The target is a DNA-binding response regulator from the Streptomycetaceae, and the sequence used here may be just one domain of it. The binder is a 118-residue nanobody.

Target: MQSATLHRVPHEGAAAPPAPQPAVGLLAPEEQRLLLLLADGLPLDAIARRLCTSSRTLRRRIRVLCDRIGVRTPLQAAVWAARRGLI

Starting nanobody: QVQLVESGGGLVQPGGSLRLSCAASGFTFSSYVFNWYRQVPGQGLEWVTSIQPDGRTNYADSVKGRFTVSRDNPKSTVSLQMNSLKPEDTGVYYCMATTGYPYSPDHWGQGTQVTVSS

Structure prediction before any mutation:
């Protein structure tokens, strides 16, 4: 009786996922909410008030987010997220 | 054709160190932002760190001061030095490459397991 080890070859069961689901984990919930508020056209001080944070902290979070996805502006970050179904 | 391959994961005691590597091929390495994400058991992905084409870096607060990301453009590799490891650092670590262009695909590796346990 052959064990059919080909069915259990690691590469068969370990085929790389093409990508994690776009709506899961790429953006923290706070980042998704931030981008949605930006896309609604709210100014930064209004967003900071809604998120109960300072404008300085908000600008830093936006800069980090833009850096990590490779864009220069919050508008580009919102488009990047929308194209991936994240917002 | 496009491939990201992570390596360097393993079992380590709390307080220990590991160095992860991400080898890239099939695209223009130097123009990409690279990220490390980790998947903690029973949870979604958590962003860990990013490194820009020009070498500028960002870190999640939970790893700042303990982890250092670097890139070697000639060798097409990204490295993550992880020091002072804690049990909560346990997870599968994924390398991800993006250009930021909305219509360009992101590239993901298969992941490497890091286990921090006594």
């Amino acid at each position: 009786m052959q064990s059919a080890t080909l069915h259990r070859v690691p590469h068969e069961g370990a085929a790389a996922p093409p990508a994690p689901q776009p709506a899961v984990g790429l953006l923290a919930p706070e980042e998704q909410r931030l981008l949605l508020l930006l896309a609604d056209g709210l100014p930064l001080d209004a967003i900071a008030r809604r998120l109960c944070t300072s404008s300085r902290t908000l600008r830093r979070r936006i800069r980090v987010l833009c850096d990590r996805i490779g864009v220069r502006t919050p508008l580009q970050a919102a488009v990047w997220a929308a194209r991936r179904g994240l917002i | 054709q496009v491939q990201l391959v992570e390596s360097g994961g393993g079992l380590v005691q709390p307080g220990g160190s590991l160095r992860l590597s991400c080898a890239a091929s099939g695209f223009t390495f130097s123009s990409y932002v690279f990220n490390w994400y980790r998947q903690v058991p029973g949870q979604g992905l958590e962003w860990v760190t990013s490194i820009q084409p020009d070498g500028r870096t960002n870190y999640a607060d939970s790893v700042k001061g303990r982890f250092t990301v670097s890139r070697d453009n000639p060798k097409s590799t990204v490295s993550l030095q992880m020091n002072s490891l804690k049990p909560e650092d346990t997870g599968v670590y994924y390398c991800m490459a993006t250009t930021g262009y909305p219509y360009s695909p992101d590239h993901w590796g298969q992941g490497t397991q890091v286990t921090v346990s006594s």

Numbering runs sequentially along each chain, with no antibody scheme. The site on the target takes in the helical residues V64, D67, R68, I69, V79, W80, R83 and R84, along with loop residues such as G25 and L26. The nanobody meets it with all three CDRs and part of its framework.

All structures and binding outcomes here are computed, and none has been measured. Each round makes one substitution in the parent, the best design so far, which is replaced only when a variant outranks it.

## Round 1: P102V

The predicted effect of P102V is a decrease in binding. In CDR3, P102 rests against the target's V79 and R83 and hydrogen-bonds through its backbone to R84. Valine keeps only the V79 contact, and the nanobody shifts, bringing its R56 near the like-charged target R63. A branched side chain may fit here less easily than the compact ring.

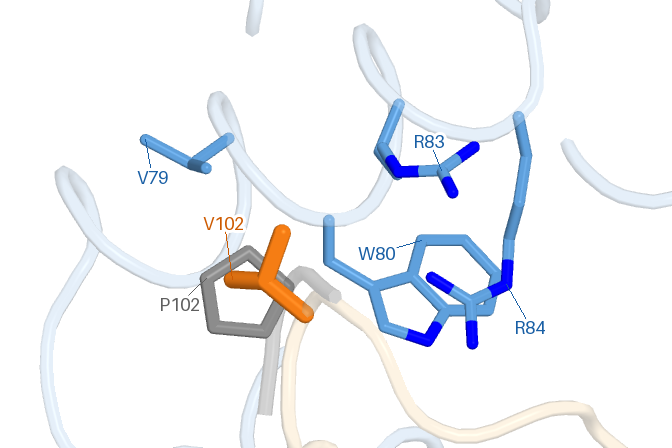
P102V beside target V79, W80, R83 and R84, with the old side chain gray, the new one orange and target residues blue. Dashes in these pictures mark polar contacts in a single prediction; a bond that most other predictions lack is treated as absent in the text.

## Round 2: P102G

Predicted binding after P102G looks essentially unchanged, so proline stays. Glycine gives up the ring's packing but makes a backbone hydrogen bond to target R83. Nearby, the binder's T98 gains a hydrogen bond to target W80 while its S104 loses one to R84. The exchange seems to balance, suggesting that the ring is dispensable.

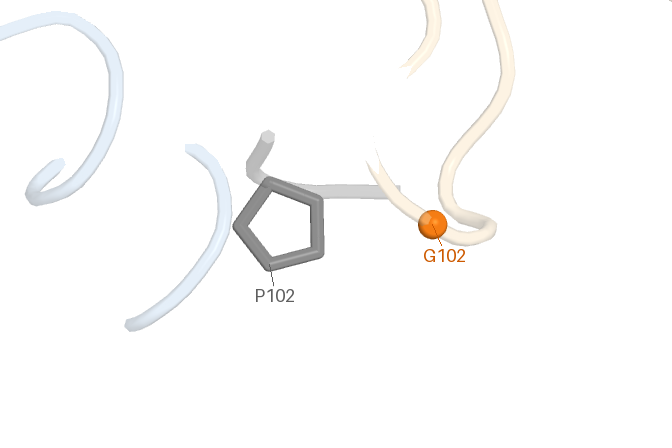
P102G, with the old binder laid onto the new pose and no target residue near enough to draw.

## Round 3: D106E

Against the parent, D106E ranks about equally for predicted binding. D106, in CDR3, forms a salt bridge with target R84. The longer glutamate preserves it, lies against R84 and W80, and hydrogen-bonds to W80. These additions bring no clear benefit, so either acid seems adequate, and aspartate is retained.

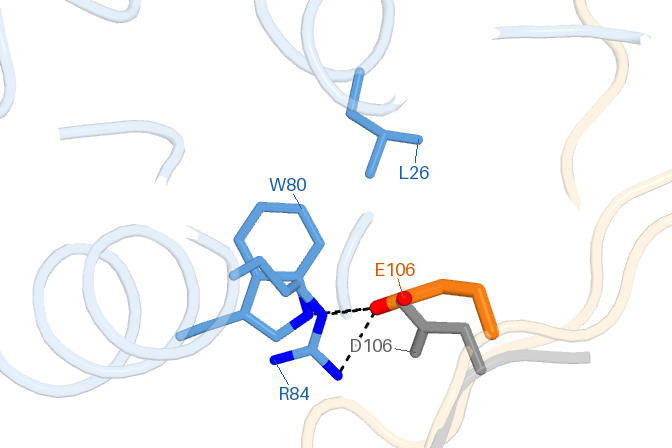
D106E with target L26, W80 and R84.

## Round 4: G100P

Predicted binding after G100P is worse than the parent's. G100 holds CDR3 against target I69 through a hydrogen bond between the two backbones, whereas the variant cannot be placed reliably. Proline has no amide hydrogen and restricts the backbone, either of which could upset so close an approach.

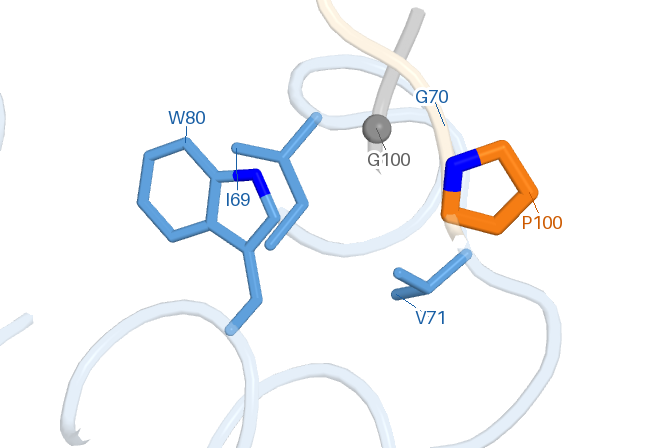
G100P with target I69, G70, V71 and W80.

## Round 5: N58T

For N58T, the prediction is a drop in binding. N58, in CDR2, lies against target V64 and hydrogen-bonds to D67. Threonine merely touches D67, probably because it is too short to do both jobs. The binder's V33 picks up target G70, but its Y37 loses a hydrogen bond to the L26 backbone.

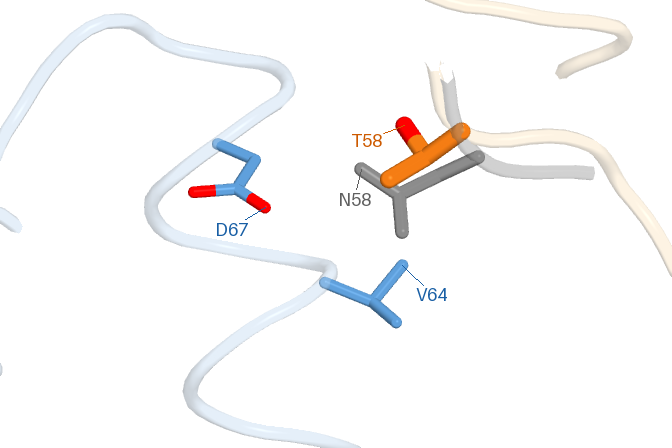
N58T with target V64 and D67.

## Round 6: S104T

Modelled binding appears unchanged after S104T, and serine stays. This CDR3 residue hydrogen-bonds to target R84 through its backbone, and threonine does the same. Since the bond does not use the side chain, it makes sense that an extra methyl group matters little.

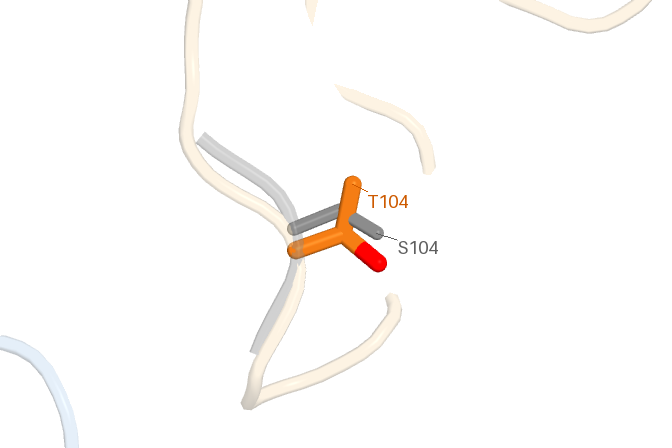
S104T, with no target residue close enough to be drawn.

## Round 7: G100W

The G100W variant ranks below the parent for predicted binding. Where glycine pairs with the backbone of target I69, tryptophan leaves the complex without a dependable model. The likeliest reading is that a loop lying this close to the target has no room for an indole.

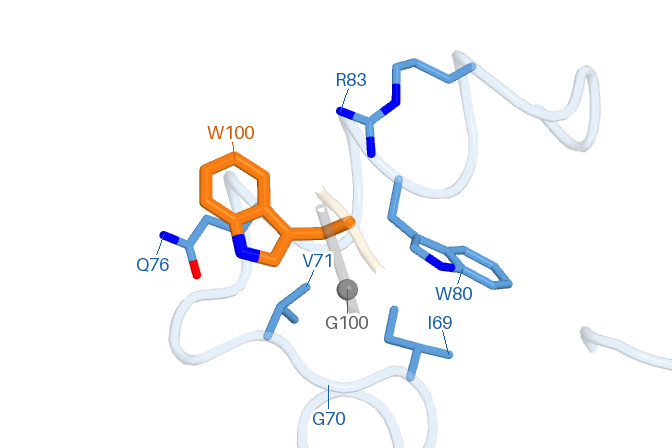
G100W with target I69, G70, V71, Q76, W80 and R83.

## Round 8: G100K

With G100K, predicted binding is far worse than the parent's. Again no convincing arrangement replaces the one in which glycine bonds to target I69. A positive charge near the target's arginines may add to the cost, but uncharged replacements also fare badly, which points to the loss of glycine itself.

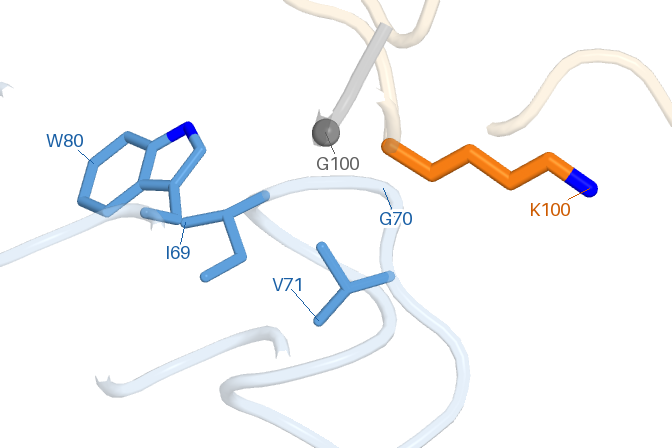
G100K with target I69, G70, V71 and W80.

## Round 9: Y103D

The computed effect of Y103D is an increase in binding, and this variant becomes the parent. The CDR3 tyrosine lies against target R83, while aspartate only grazes it. The binder also loses the Y37 hydrogen bond to target L26 and the P102 contact with V79. These contacts do not explain the gain, though a negative charge beside R83 and R84 plausibly helps at longer range.

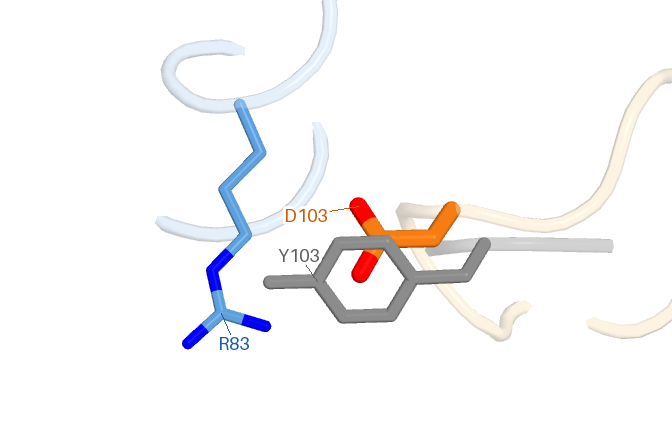
Y103D with target R83.

## Round 10: P102F

Predicted binding appears reduced after P102F. In the new parent, P102 rests on target R83. Phenylalanine spreads across V79, W80 and R83, but the nanobody moves, and its framework L45 meets target P20. The wider contact seems to come at the expense of how the whole binder sits.

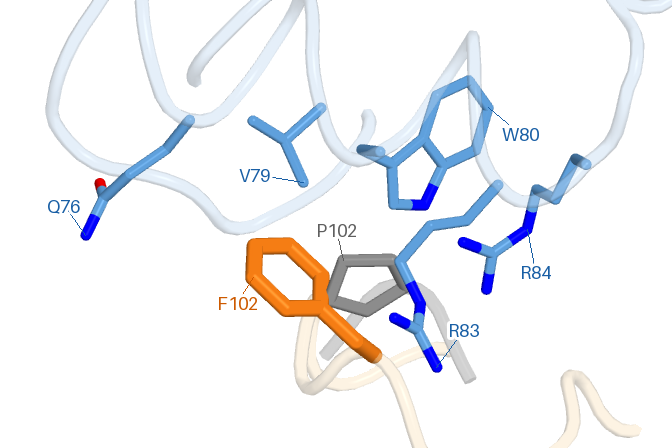
P102F with target Q76, V79, W80, R83 and R84.

## Round 11: N35E

Compared with the parent, N35E ranks far lower for predicted binding. N35, in CDR1, hydrogen-bonds to the backbone of target R68, and the variant finds no credible docking. An acid might seem a natural partner for arginine, but the contact here is with the main chain. Glutamate is longer and cannot donate a hydrogen bond as the amide can, which may explain the loss.

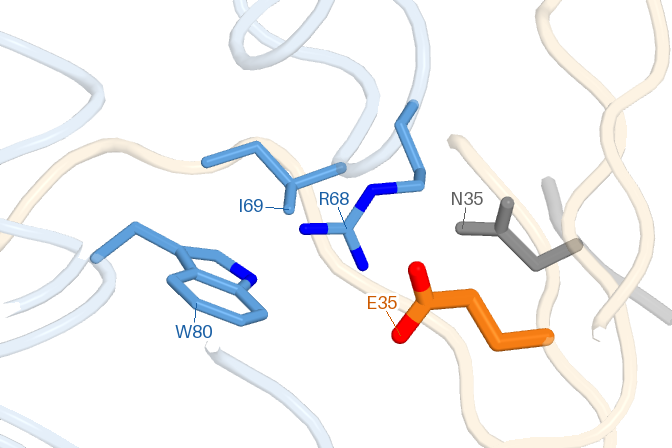
N35E with target R68, I69 and W80.

## Round 12: P102I

Predicted binding after P102I falls short of the parent's. Isoleucine keeps proline's contact with target R83 and adds V79, yet the nanobody is displaced again. Valine, phenylalanine and isoleucine all move the binder and rank lower, whereas glycine is tolerated, so bulk is the probable difficulty.

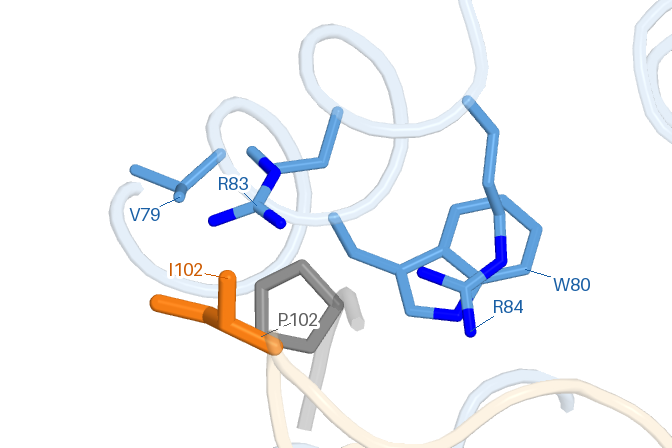
P102I with target V79, W80, R83 and R84.

## Round 13: Q52Y

The prediction for Q52Y is a large decrease in binding. Q52, in CDR2, sits against target D67, which the binder's R56 and N58 also engage. With tyrosine, the placement of the nanobody becomes uncertain. A large, rigid ring may not fit into this polar cluster.

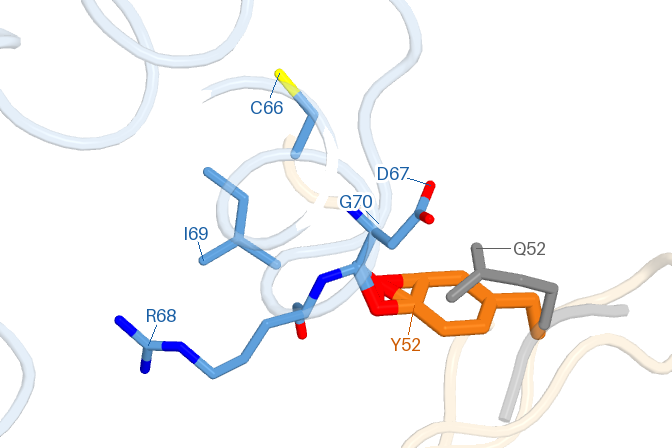
Q52Y with target C66, D67, R68, I69 and G70.

## Round 14: T98N

Modelled binding is sharply reduced after T98N. T98, near the start of CDR3, nestles against target I69, and the asparagine variant yields no trustworthy complex. Threonine can offer a methyl group to that hydrophobic side chain, so a more polar amide of different shape is presumably a poor match.

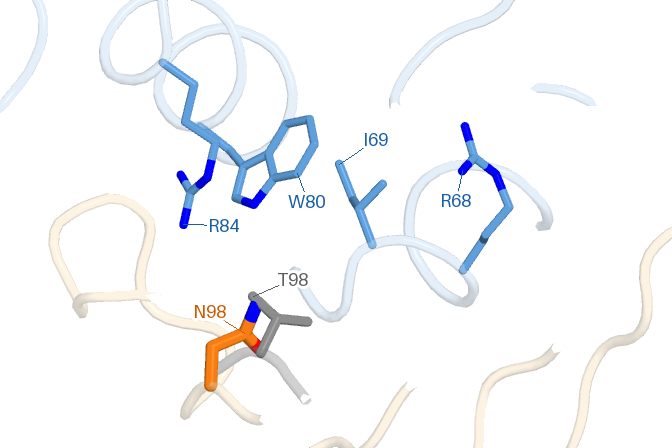
T98N with target R68, I69, W80 and R84.

## Round 15: D106W

Set against the parent, D106W ranks lower for predicted binding. Tryptophan trades the salt bridge with target R84 for packing against P22, L26, I69 and W80. The nanobody repositions, so that its P102 reaches target Q76 and V79, while V33 and S50 leave R68 and Q52 leaves D67. The new hydrophobic contact apparently cannot repay both the lost charge pair and the loosened CDR1 and CDR2.

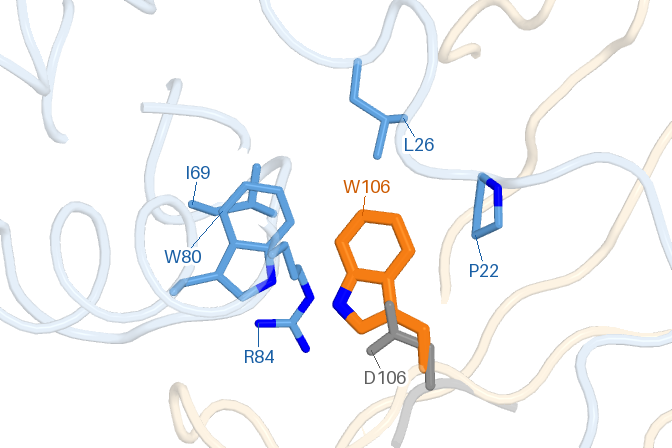
D106W with target P22, L26, I69, W80 and R84, the old binder laid onto the new pose.

## Round 16: Q52E

After Q52E, predicted binding is much worse than the parent's. Glutamine lies against target D67, while its acidic counterpart gives no reliable placement. The two are nearly the same shape, so repulsion from D67 or the loss of a hydrogen-bond donor is the natural inference.

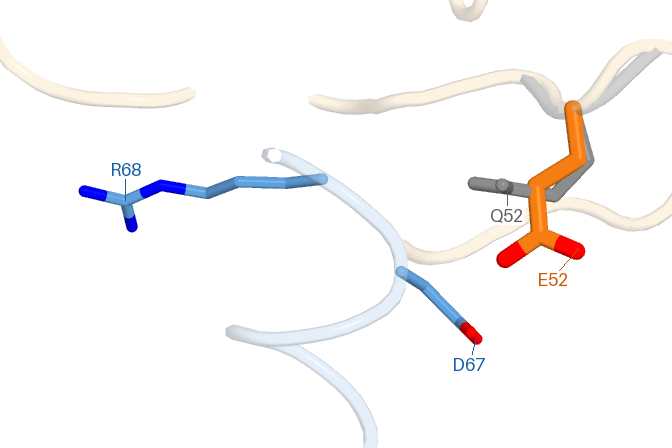
Q52E with target D67 and R68, the variant laid onto the earlier design's pose.

## Round 17: G100N

The computed effect of G100N is a steep drop in binding. The backbone pairing with target I69 disappears as the binder shifts, and asparagine instead touches V71 and W80, with a backbone hydrogen bond to R83. The binder's T98 and T99 gain hydrogen bonds, but P102 leaves target R83 and S104 loses its bond to R84. Even a modest side chain seems incompatible with the seating that glycine allows.

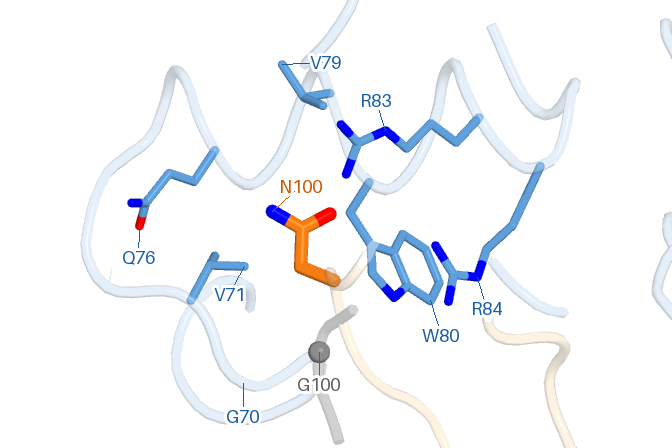
G100N with target G70, V71, Q76, V79, W80, R83 and R84.

## Round 18: S104G

Predicted binding appears improved after S104G, which joins Y103D in the parent. Serine's backbone hydrogen bond to target R84 goes, and glycine hardly meets that residue. However, the binder's Y101 now bonds to R84 through its own backbone, and P102 regains target V79. Glycine may let the loop settle in a way that serine and threonine do not.

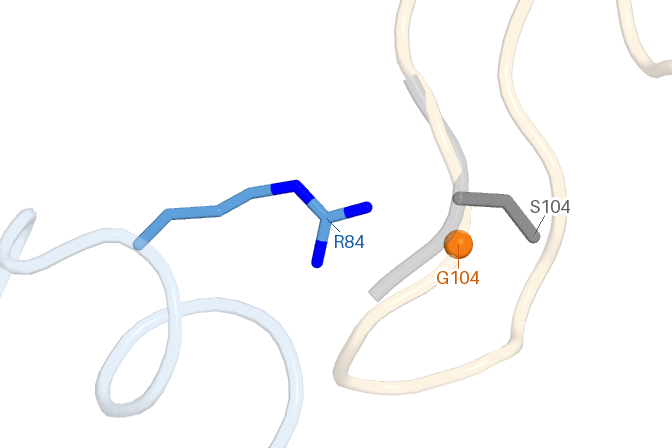
S104G with target R84.

## Round 19: Q52N

Relative to the parent, Q52N ranks higher for predicted binding and is carried forward. Asparagine keeps glutamine's contact with target D67 and adds a hydrogen bond to its backbone, while the binder's R56 now also lies against D67. One methylene shorter, it seems to place the amide better, without tyrosine's bulk or glutamate's charge.

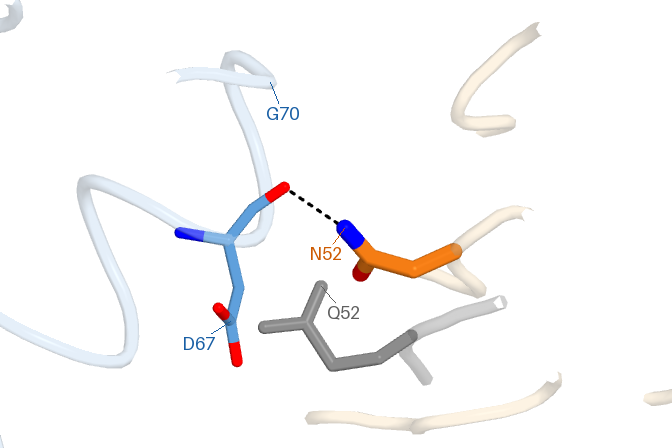
Q52N with target D67 and G70.

## The resulting design

The best design overall is Q52N+Y103D+S104G, which ranks far above the start for predicted binding, although its interface is modelled with only moderate confidence. In this model, the binder's D103 forms a salt bridge with target R83, consistent with the electrostatic reading of round 9.

Final nanobody: QVQLVESGGGLVQPGGSLRLSCAASGFTFSSYVFNWYRQVPGQGLEWVTSINPDGRTNYADSVKGRFTVSRDNPKSTVSLQMNSLKPEDTGVYYCMATTGYPDGPDHWGQGTQVTVSS

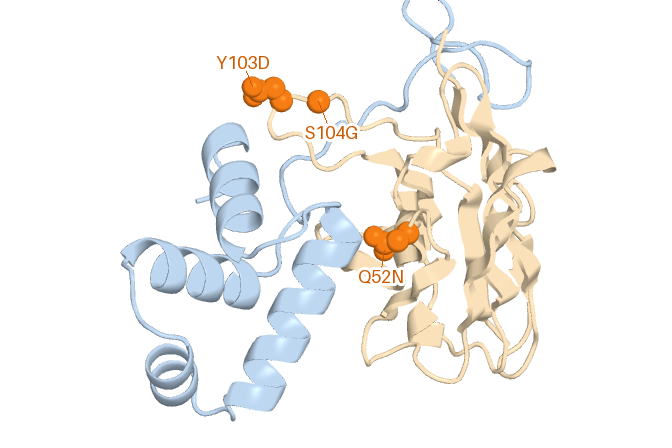
The whole final complex, with the target pale blue, the binder pale orange and the side chains that differ from the start as orange spheres.

## What the target wants

Along the target's D67 to I69 stretch, the predictions favor a close fit by small, neutral binder residues. That means asparagines at 35, 52 and 58 for hydrogen bonds, threonine at 98 against I69, and glycine at 100 for the backbone pairing. The binder's R56 adds a salt bridge to D67, and its framework Y37, L45, W47 and W108 cover the target's P22, G25, L26, V64 and R68, though none of these five is varied here.

Facing target R83 and R84, the predictions favor a compact, acidic CDR3, with proline or glycine at 102, aspartate at 103, glycine at 104 and either acid at 106. They argue against replacing G100, putting glutamate at 35 or 52, and adding bulk at 52, 102 or 106. Where extra hydrophobic contact comes with a displaced nanobody, predicted binding consistently falls.